Shaping a minibinder against a Vibrio quinol monooxygenase

A glycine sits in a helix on the surface of quinol monooxygenase from Vibrio, and with no side chain to cover it, its backbone lies open to a partner. Around it are phenylalanines, other nonpolar residues and a rim of mostly acidic ones. An 89-residue minibinder is modelled across this site, mainly through its third helix. Every structure and every effect on binding described here is computed, and none is measured.

The target sequence: MIHLTATFHAQPGKEQELKEVLTRALEPTRNEEGCVRYQLFQDKDNACHFVFQEQFKDQQAFELHGKTEHFALLISQIDNLLECEPKLVFFDEL

The starting binder: SNELAELIEEYNALVSPAVVARMIRDIREAFRRYRASGFGSPRAREEFERAVNGLRMYLRWFLIYAKALLKYKLARRRRARALGLPPDQ

This is the structural model for those sequences.
Amino acid sequence: MIHLTATFHAQPGKEQELKEVLTRALEPTRNEEGCVRYQLFQDKDNACHFVFQEQFKDQQAFELHGKTEHFALLISQIDNLLECEPKLVFFDEL
Amino acid sequence: SNELAELIEEYNALVSPAVVARMIRDIREAFRRYRASGFGSPRAREEFERAVNGLRMYLRWFLIYAKALLKYKLARRRRARALGLPPDQ
Repeated sequence: MIHLTATFHAQPGKEQELKEVLTRALEPTRNEEGCVRYQLFQDKDNACHFVFQEQFKDQQAFELHGKTEHFALLISQIDNLLECEPKLVFFDEL
Repeated sequence: SNELAELIEEYNALVSPAVVARMIRDIREAFRRYRASGFGSPRAREEFERAVNGLRMYLRWFLIYAKALLKYKLARRRRARALGLPPDQ
């Protein structure tokens, strides 16, 4: 089981566009056979701050996710929307 | 002491050659249109720059992913050794 978060920060004024782009990735990713969880959250106190909570069955499933065309599309669309580099953290479930 | 080799292995497992090839084709097509404009179309220039940047961001993202995943795997190995357990996968 692979557990991770991916954190994104929109440029001021780009938060609605980033929200739309990130939201479009939800259904295609959830339809991947190896995707267990794929949730998107927007910070109530900072509309520019977004977090994915992601869970994949194993490393192979996570690697296949990265090879999808819908993931490549997501990455190509966020480049000019971000304030800074996204942050990925992998977790153990307790 | 094979952390660099492991990083390269993780990176190569994540990057899709088919996506890279498609993005390279997109760059070539965008350049052809920009060249056909005599390098004078702002729209054609922006499309070309966007295509190049798209590939750059795709490759950069997998470096970010590979580093994070390797850091996690190394931490798990250290924890397993401290507890006398076999490495987890």

Each step makes one or more substitutions in the parent, meaning the best design so far, and is judged against it.

What happens when binder Arg60, in the third helix, changes to Lys? Predicted binding stays about the same, and the parent keeps Arg. The salt bridge to target Glu85 dwindles to a glancing contact with the shorter Lys, which suggests that this charge pair contributes little.

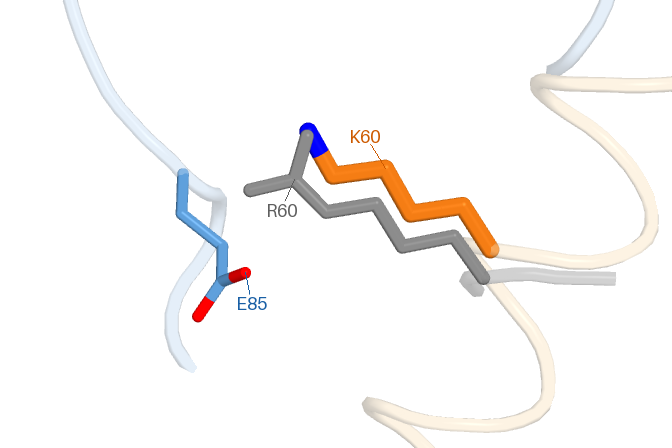
Binder Arg60 to Lys beside target Glu85, with the old side chain in gray, the new one in orange and the target in blue. Each close-up shows one of several predicted models, with close polar atoms joined by dashes; the text goes by what most predictions agree on, which may be fewer bonds.

How does the third helix take Ile64 to Leu together with Ala68 to Phe? The pair is predicted to weaken binding and is dropped. In the parent, Ile64 rests against target Glu85, and Ala68 against target Leu88 and Phe90. The variant cannot be placed reliably on the target. A ring may be too large for the space Ala occupies, but neither substitution is tested alone.

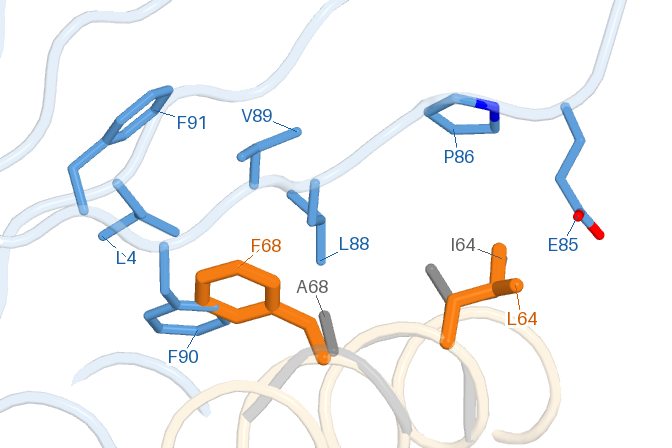
Binder Ile64 to Leu and Ala68 to Phe, laid onto the parent's pose near target Glu85, Leu88 and Phe90.

What about Tyr58 to Phe with Phe62 to Tyr, a turn apart on the same binder helix? Modelled binding hardly moves, so neither is kept. The hydrogen bond to the backbone of the exposed glycine, target Gly66, passes from binder position 58 to 62, while Phe58 lies against target Ala72 and Ile75. Nearby contacts shift too, with binder Tyr65 gaining a hydrogen bond to the backbone of target Phe62 but leaving target Leu88. The gains and losses may cancel.

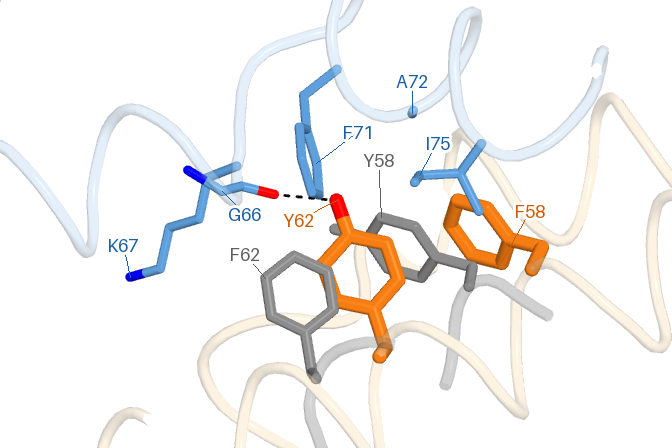
Binder Tyr58 to Phe and Phe62 to Tyr, with target Gly66, Phe71, Ala72 and Ile75.

Does Asn53 to Arg, earlier in the third helix, make a difference? It is predicted to leave binding much as it was, and Asn stays. A hydrogen bond to target Asp79 becomes a salt bridge with some packing, and binder Met57 reaches target Ile75. Exchanging one polar interaction for another may bring little where water competes for both.

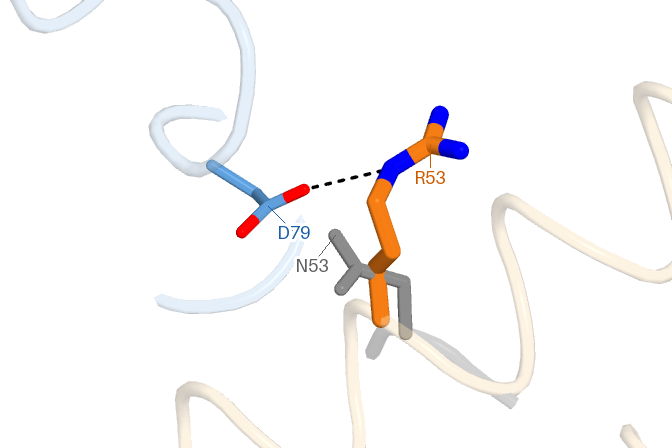
Binder Asn53 to Arg beside target Asp79.

What does binder Phe62 to Gln do? This substitution is predicted to strengthen binding greatly, and the variant becomes the parent. The Phe ring lies against target Gly66 and Phe71, whereas Gln hydrogen-bonds to the Gly66 backbone. Binder Arg60, Trp61 and Leu69 also gain packing against target Glu85, Leu82 and Phe62, respectively. Tyr reaches the same backbone in the earlier pair without benefit, so the advantage may come from a slimmer side chain, or from making this bond while binder Tyr58 keeps its own.

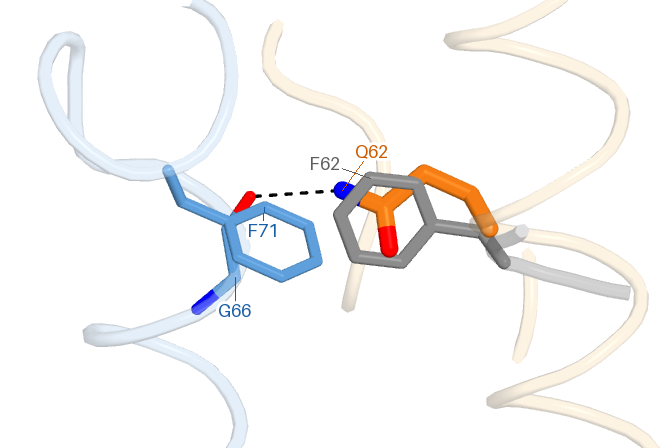
Binder Phe62 to Gln, with target Gly66 and Phe71.

Over in the binder's first helix, what follows from Leu14 to Ser? Binding is predicted to weaken sharply, so Leu remains. Leu nestles against target Phe62 and Glu63, while the small, polar Ser only grazes target Gly66 and Lys67. Neighbouring contacts rearrange, and binder Glu10 loses its hydrogen bond to target Gln59. The likely cost is the loss of nonpolar cover over target Phe62.

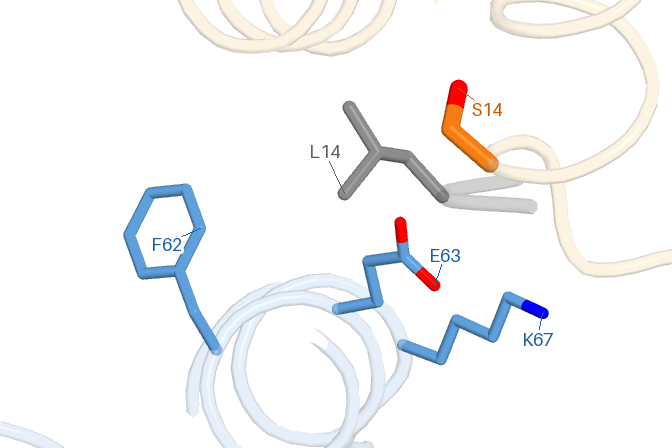
Binder Leu14 to Ser, with target Phe62, Glu63 and Lys67.

How do Ile64 to Asn and Leu69 to Asn fare in the third helix? Together they are predicted to weaken binding severely, and both are discarded. The parent's Ile64 touches target Glu85, and its Leu69 fits among target Gln59, Phe62 and Phe90. No dependable bound arrangement emerges for the variant. Amides are probably poor replacements for this nonpolar surface, though the loss cannot be divided between them.

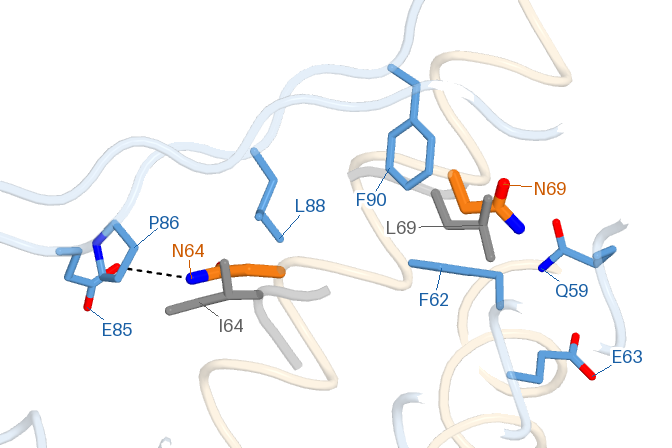
Binder Ile64 to Asn and Leu69 to Asn, with target Gln59, Phe62, Glu85 and Phe90.

And binder Ile64 to Glu, by itself? It is predicted to weaken binding, leaving the parent unchanged. Glu gives up the contact with target Glu85 and merely brushes target Leu88, while binder Arg60 also stops packing against Glu85. A negative charge is plausibly unwelcome so near an acidic target residue.

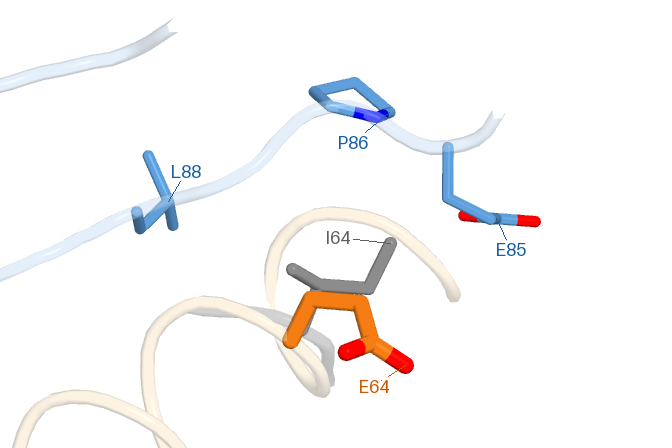
Binder Ile64 to Glu, with target Glu85, Pro86 and Leu88.

What if Leu14 to Tyr in the first helix accompanies Tyr65 to Phe in the third? The combination is predicted to weaken binding by a wide margin and is set aside. Tyr14 meets target Phe62 and Glu63 as Leu does. Phe65 keeps target Phe71 and Leu88, but both it and binder Leu69 lose touch with target Phe62. Poorer packing around that ring may explain the result, and either substitution could be responsible.

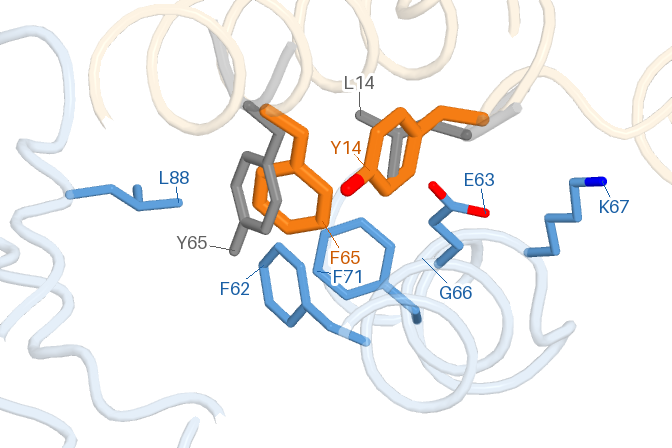
Binder Leu14 to Tyr and Tyr65 to Phe, with target Phe62, Glu63, Phe71 and Leu88.

How does the first helix respond to Ala13 to Lys? Computed binding is essentially unchanged, and Ala is retained. Both residues lean on target Glu63, but the variant lacks the backbone hydrogen bond to target Lys67, and its new charge finds no salt bridge. Extra packing by binder Tyr58 and Tyr72 may make up the difference.

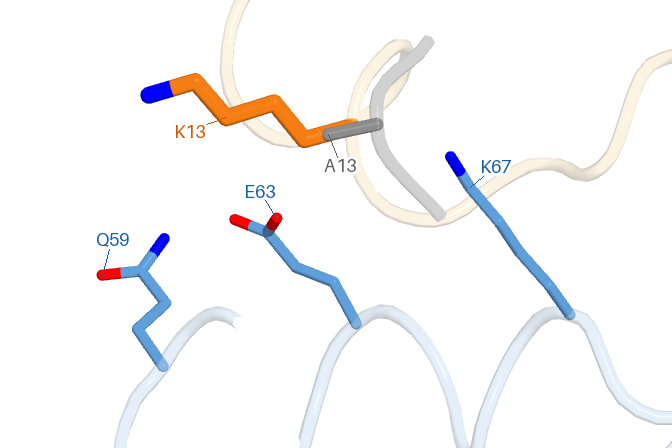
Binder Ala13 to Lys, with target Gln59, Glu63 and Lys67.

What comes of binder Tyr65 to Arg? Binding is predicted to strengthen, and Arg65 joins Gln62 in the parent. Arg preserves the contacts Tyr makes with target Phe62, Phe71 and Leu88 and adds a hydrogen bond to the backbone of target Phe62. Some packing elsewhere is gained and some lost. Arg seems to suit this spot because its long stem can lie along nonpolar side chains while its tip donates to a backbone carbonyl.

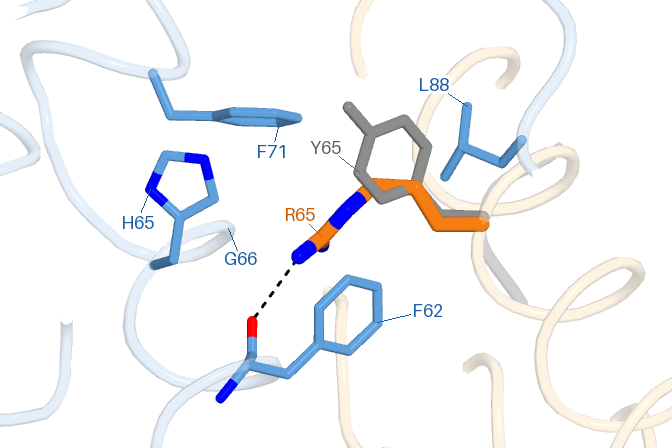
Binder Tyr65 to Arg, with target Phe62, His65, Gly66, Phe71 and Leu88.

Farther along the third helix, what is the effect of Tyr72 to Leu? This step is predicted to weaken binding, so Tyr stays. Leu still meets target Phe90 but loses both the packing and the hydrogen bond with target Asp92. A new contact between binder Ile64 and target Leu88 apparently cannot make up for the reach of the ring and its hydroxyl.

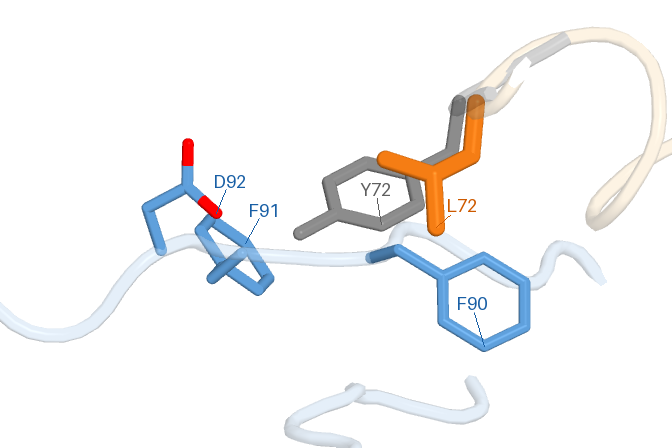
Binder Tyr72 to Leu, with target Phe90, Phe91 and Asp92.

Does Glu10 to Leu in the first helix matter? Predicted binding holds about level, and the substitution is not adopted. Glu hydrogen-bonds to target Gln59 but also sits near the like charge of target Glu63. Leu only skims Gln59, so relief from repulsion may offset the lost bond.

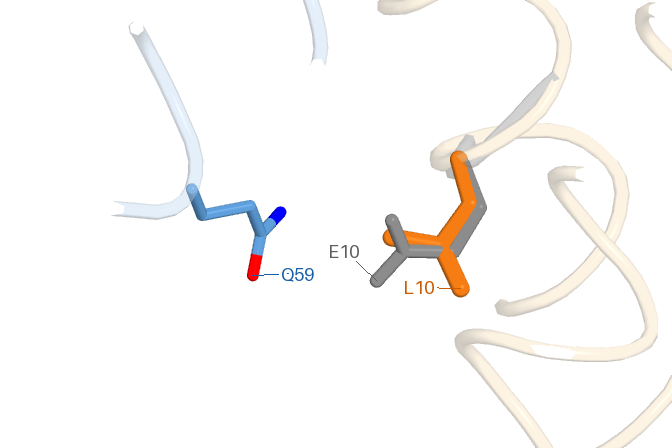
Binder Glu10 to Leu beside target Gln59.

What happens when Asn53 to Arg returns alongside Trp61 to Tyr, both in the third helix? The two are predicted to strengthen binding, and both pass into the parent. Tyr61 retains target Phe8, Ile75 and Pro86 as neighbours and trades target Ile78 for Phe71 and Leu88. Binder Met57 now reaches target Ile75 and Ile78, and binder Gln62 meets target Phe71. Arg53 scarcely contacts target Asp79, to which Asn hydrogen-bonds, and is neutral alone in an earlier parent. That points toward the fit of the smaller ring, although Tyr61 is never tested separately.

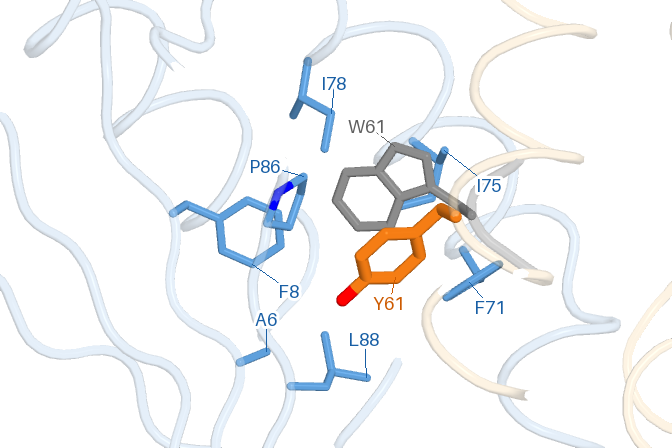
Binder Trp61 to Tyr, with target Phe8, Phe71, Ile75, Ile78, Pro86 and Leu88.

How does Lys73 to Pro play out in the same helix? Pro is predicted to weaken binding and is not carried forward. The hydrogen bond from Lys to target Gln59 disappears with no lasting contact in its place, and binder Ala68 parts from target Leu88. Pro lacks the backbone NH that a helix relies on, so local distortion may add to the cost.

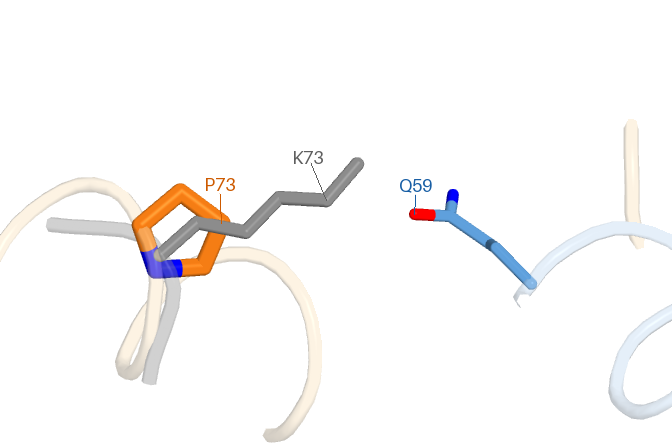
Binder Lys73 to Pro beside target Gln59.

What does the third helix make of Met57 to Ala? There is little change in expected binding, and the parent keeps Met. Met spans target Ile75, Ile78, Asp79 and Pro86, whereas Ala reaches only Asp79. The contacts do not explain why losing so much packing costs so little.

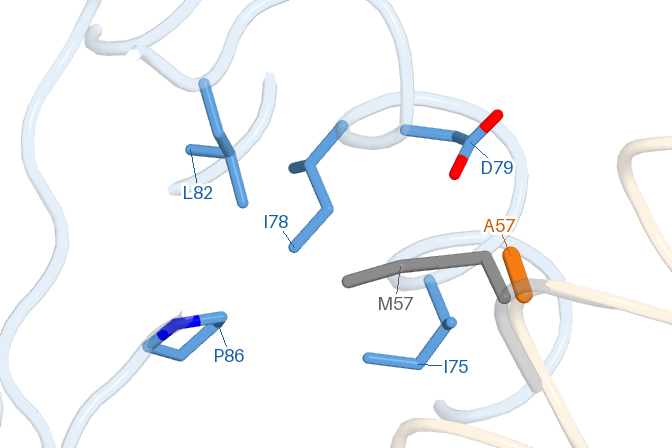
Binder Met57 to Ala, with target Ile75, Ile78, Asp79 and Pro86.

Where does binder Arg65 to Met lead? It is predicted to weaken binding, so Arg remains. Met covers the same target residues, Phe62, Phe71 and Leu88, but cannot donate the hydrogen bond to the Phe62 backbone. Among other shifts, binder Ala13 loses its backbone bond to target Lys67, and binder Gln62 leaves target Phe71. The comparison suggests that the polar tip of Arg adds something beyond packing.

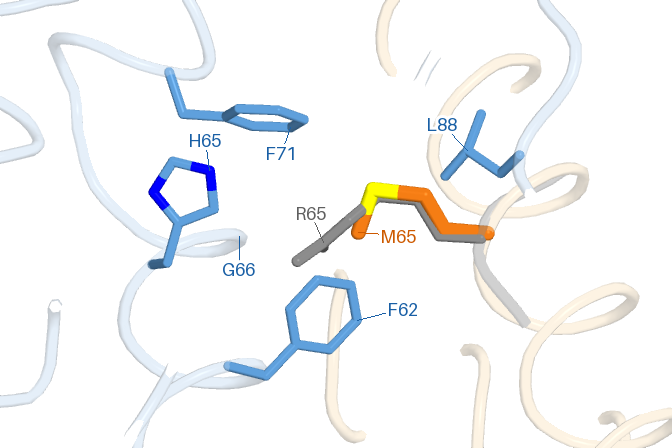
Binder Arg65 to Met, with target Phe62, His65, Gly66, Phe71 and Leu88.

The best design in the series carries Asn53 to Arg, Trp61 to Tyr, Phe62 to Gln and Tyr65 to Arg. Together these are predicted to strengthen binding greatly over the start, and the interface is modelled with confidence.

Its sequence: SNELAELIEEYNALVSPAVVARMIRDIREAFRRYRASGFGSPRAREEFERAVRGLRMYLRYQLIRAKALLKYKLARRRRARALGLPPDQ

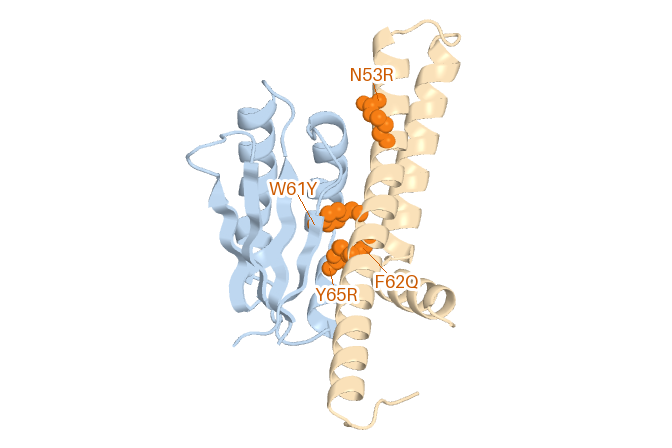
The whole final complex, with the target in pale blue, the binder in pale orange and the side chains that differ from the start as orange spheres.

For this target, the predictions favor a helix that covers nonpolar side chains while offering hydrogen bonds to exposed backbone. The clearest cases are binder Gln62, which joins Tyr58 in bonding to target Gly66, and binder Arg65, which both lies against target Phe62 and bonds to its backbone. Binder Tyr61, favored in company with Arg53, fits the patch around target Phe8 and Phe71. Around this core, the predictions favor keeping binder Leu14 against target Phe62, Ile64 beside target Glu85, and Tyr72 across target Phe90 and Asp92. A small binder residue at 68 and a nonpolar one at 69 also look preferable, on the evidence of paired substitutions only.

The binder changes to avoid, by the same predictions, are a small polar residue at 14, an acid at 64, a side chain with no hydrogen bond donor at 65 or 72, and Pro at 73. Binder positions 10, 13, 57 and 60 tolerate the substitutions tried, so a visible contact does not always mean that a residue carries much of the predicted binding.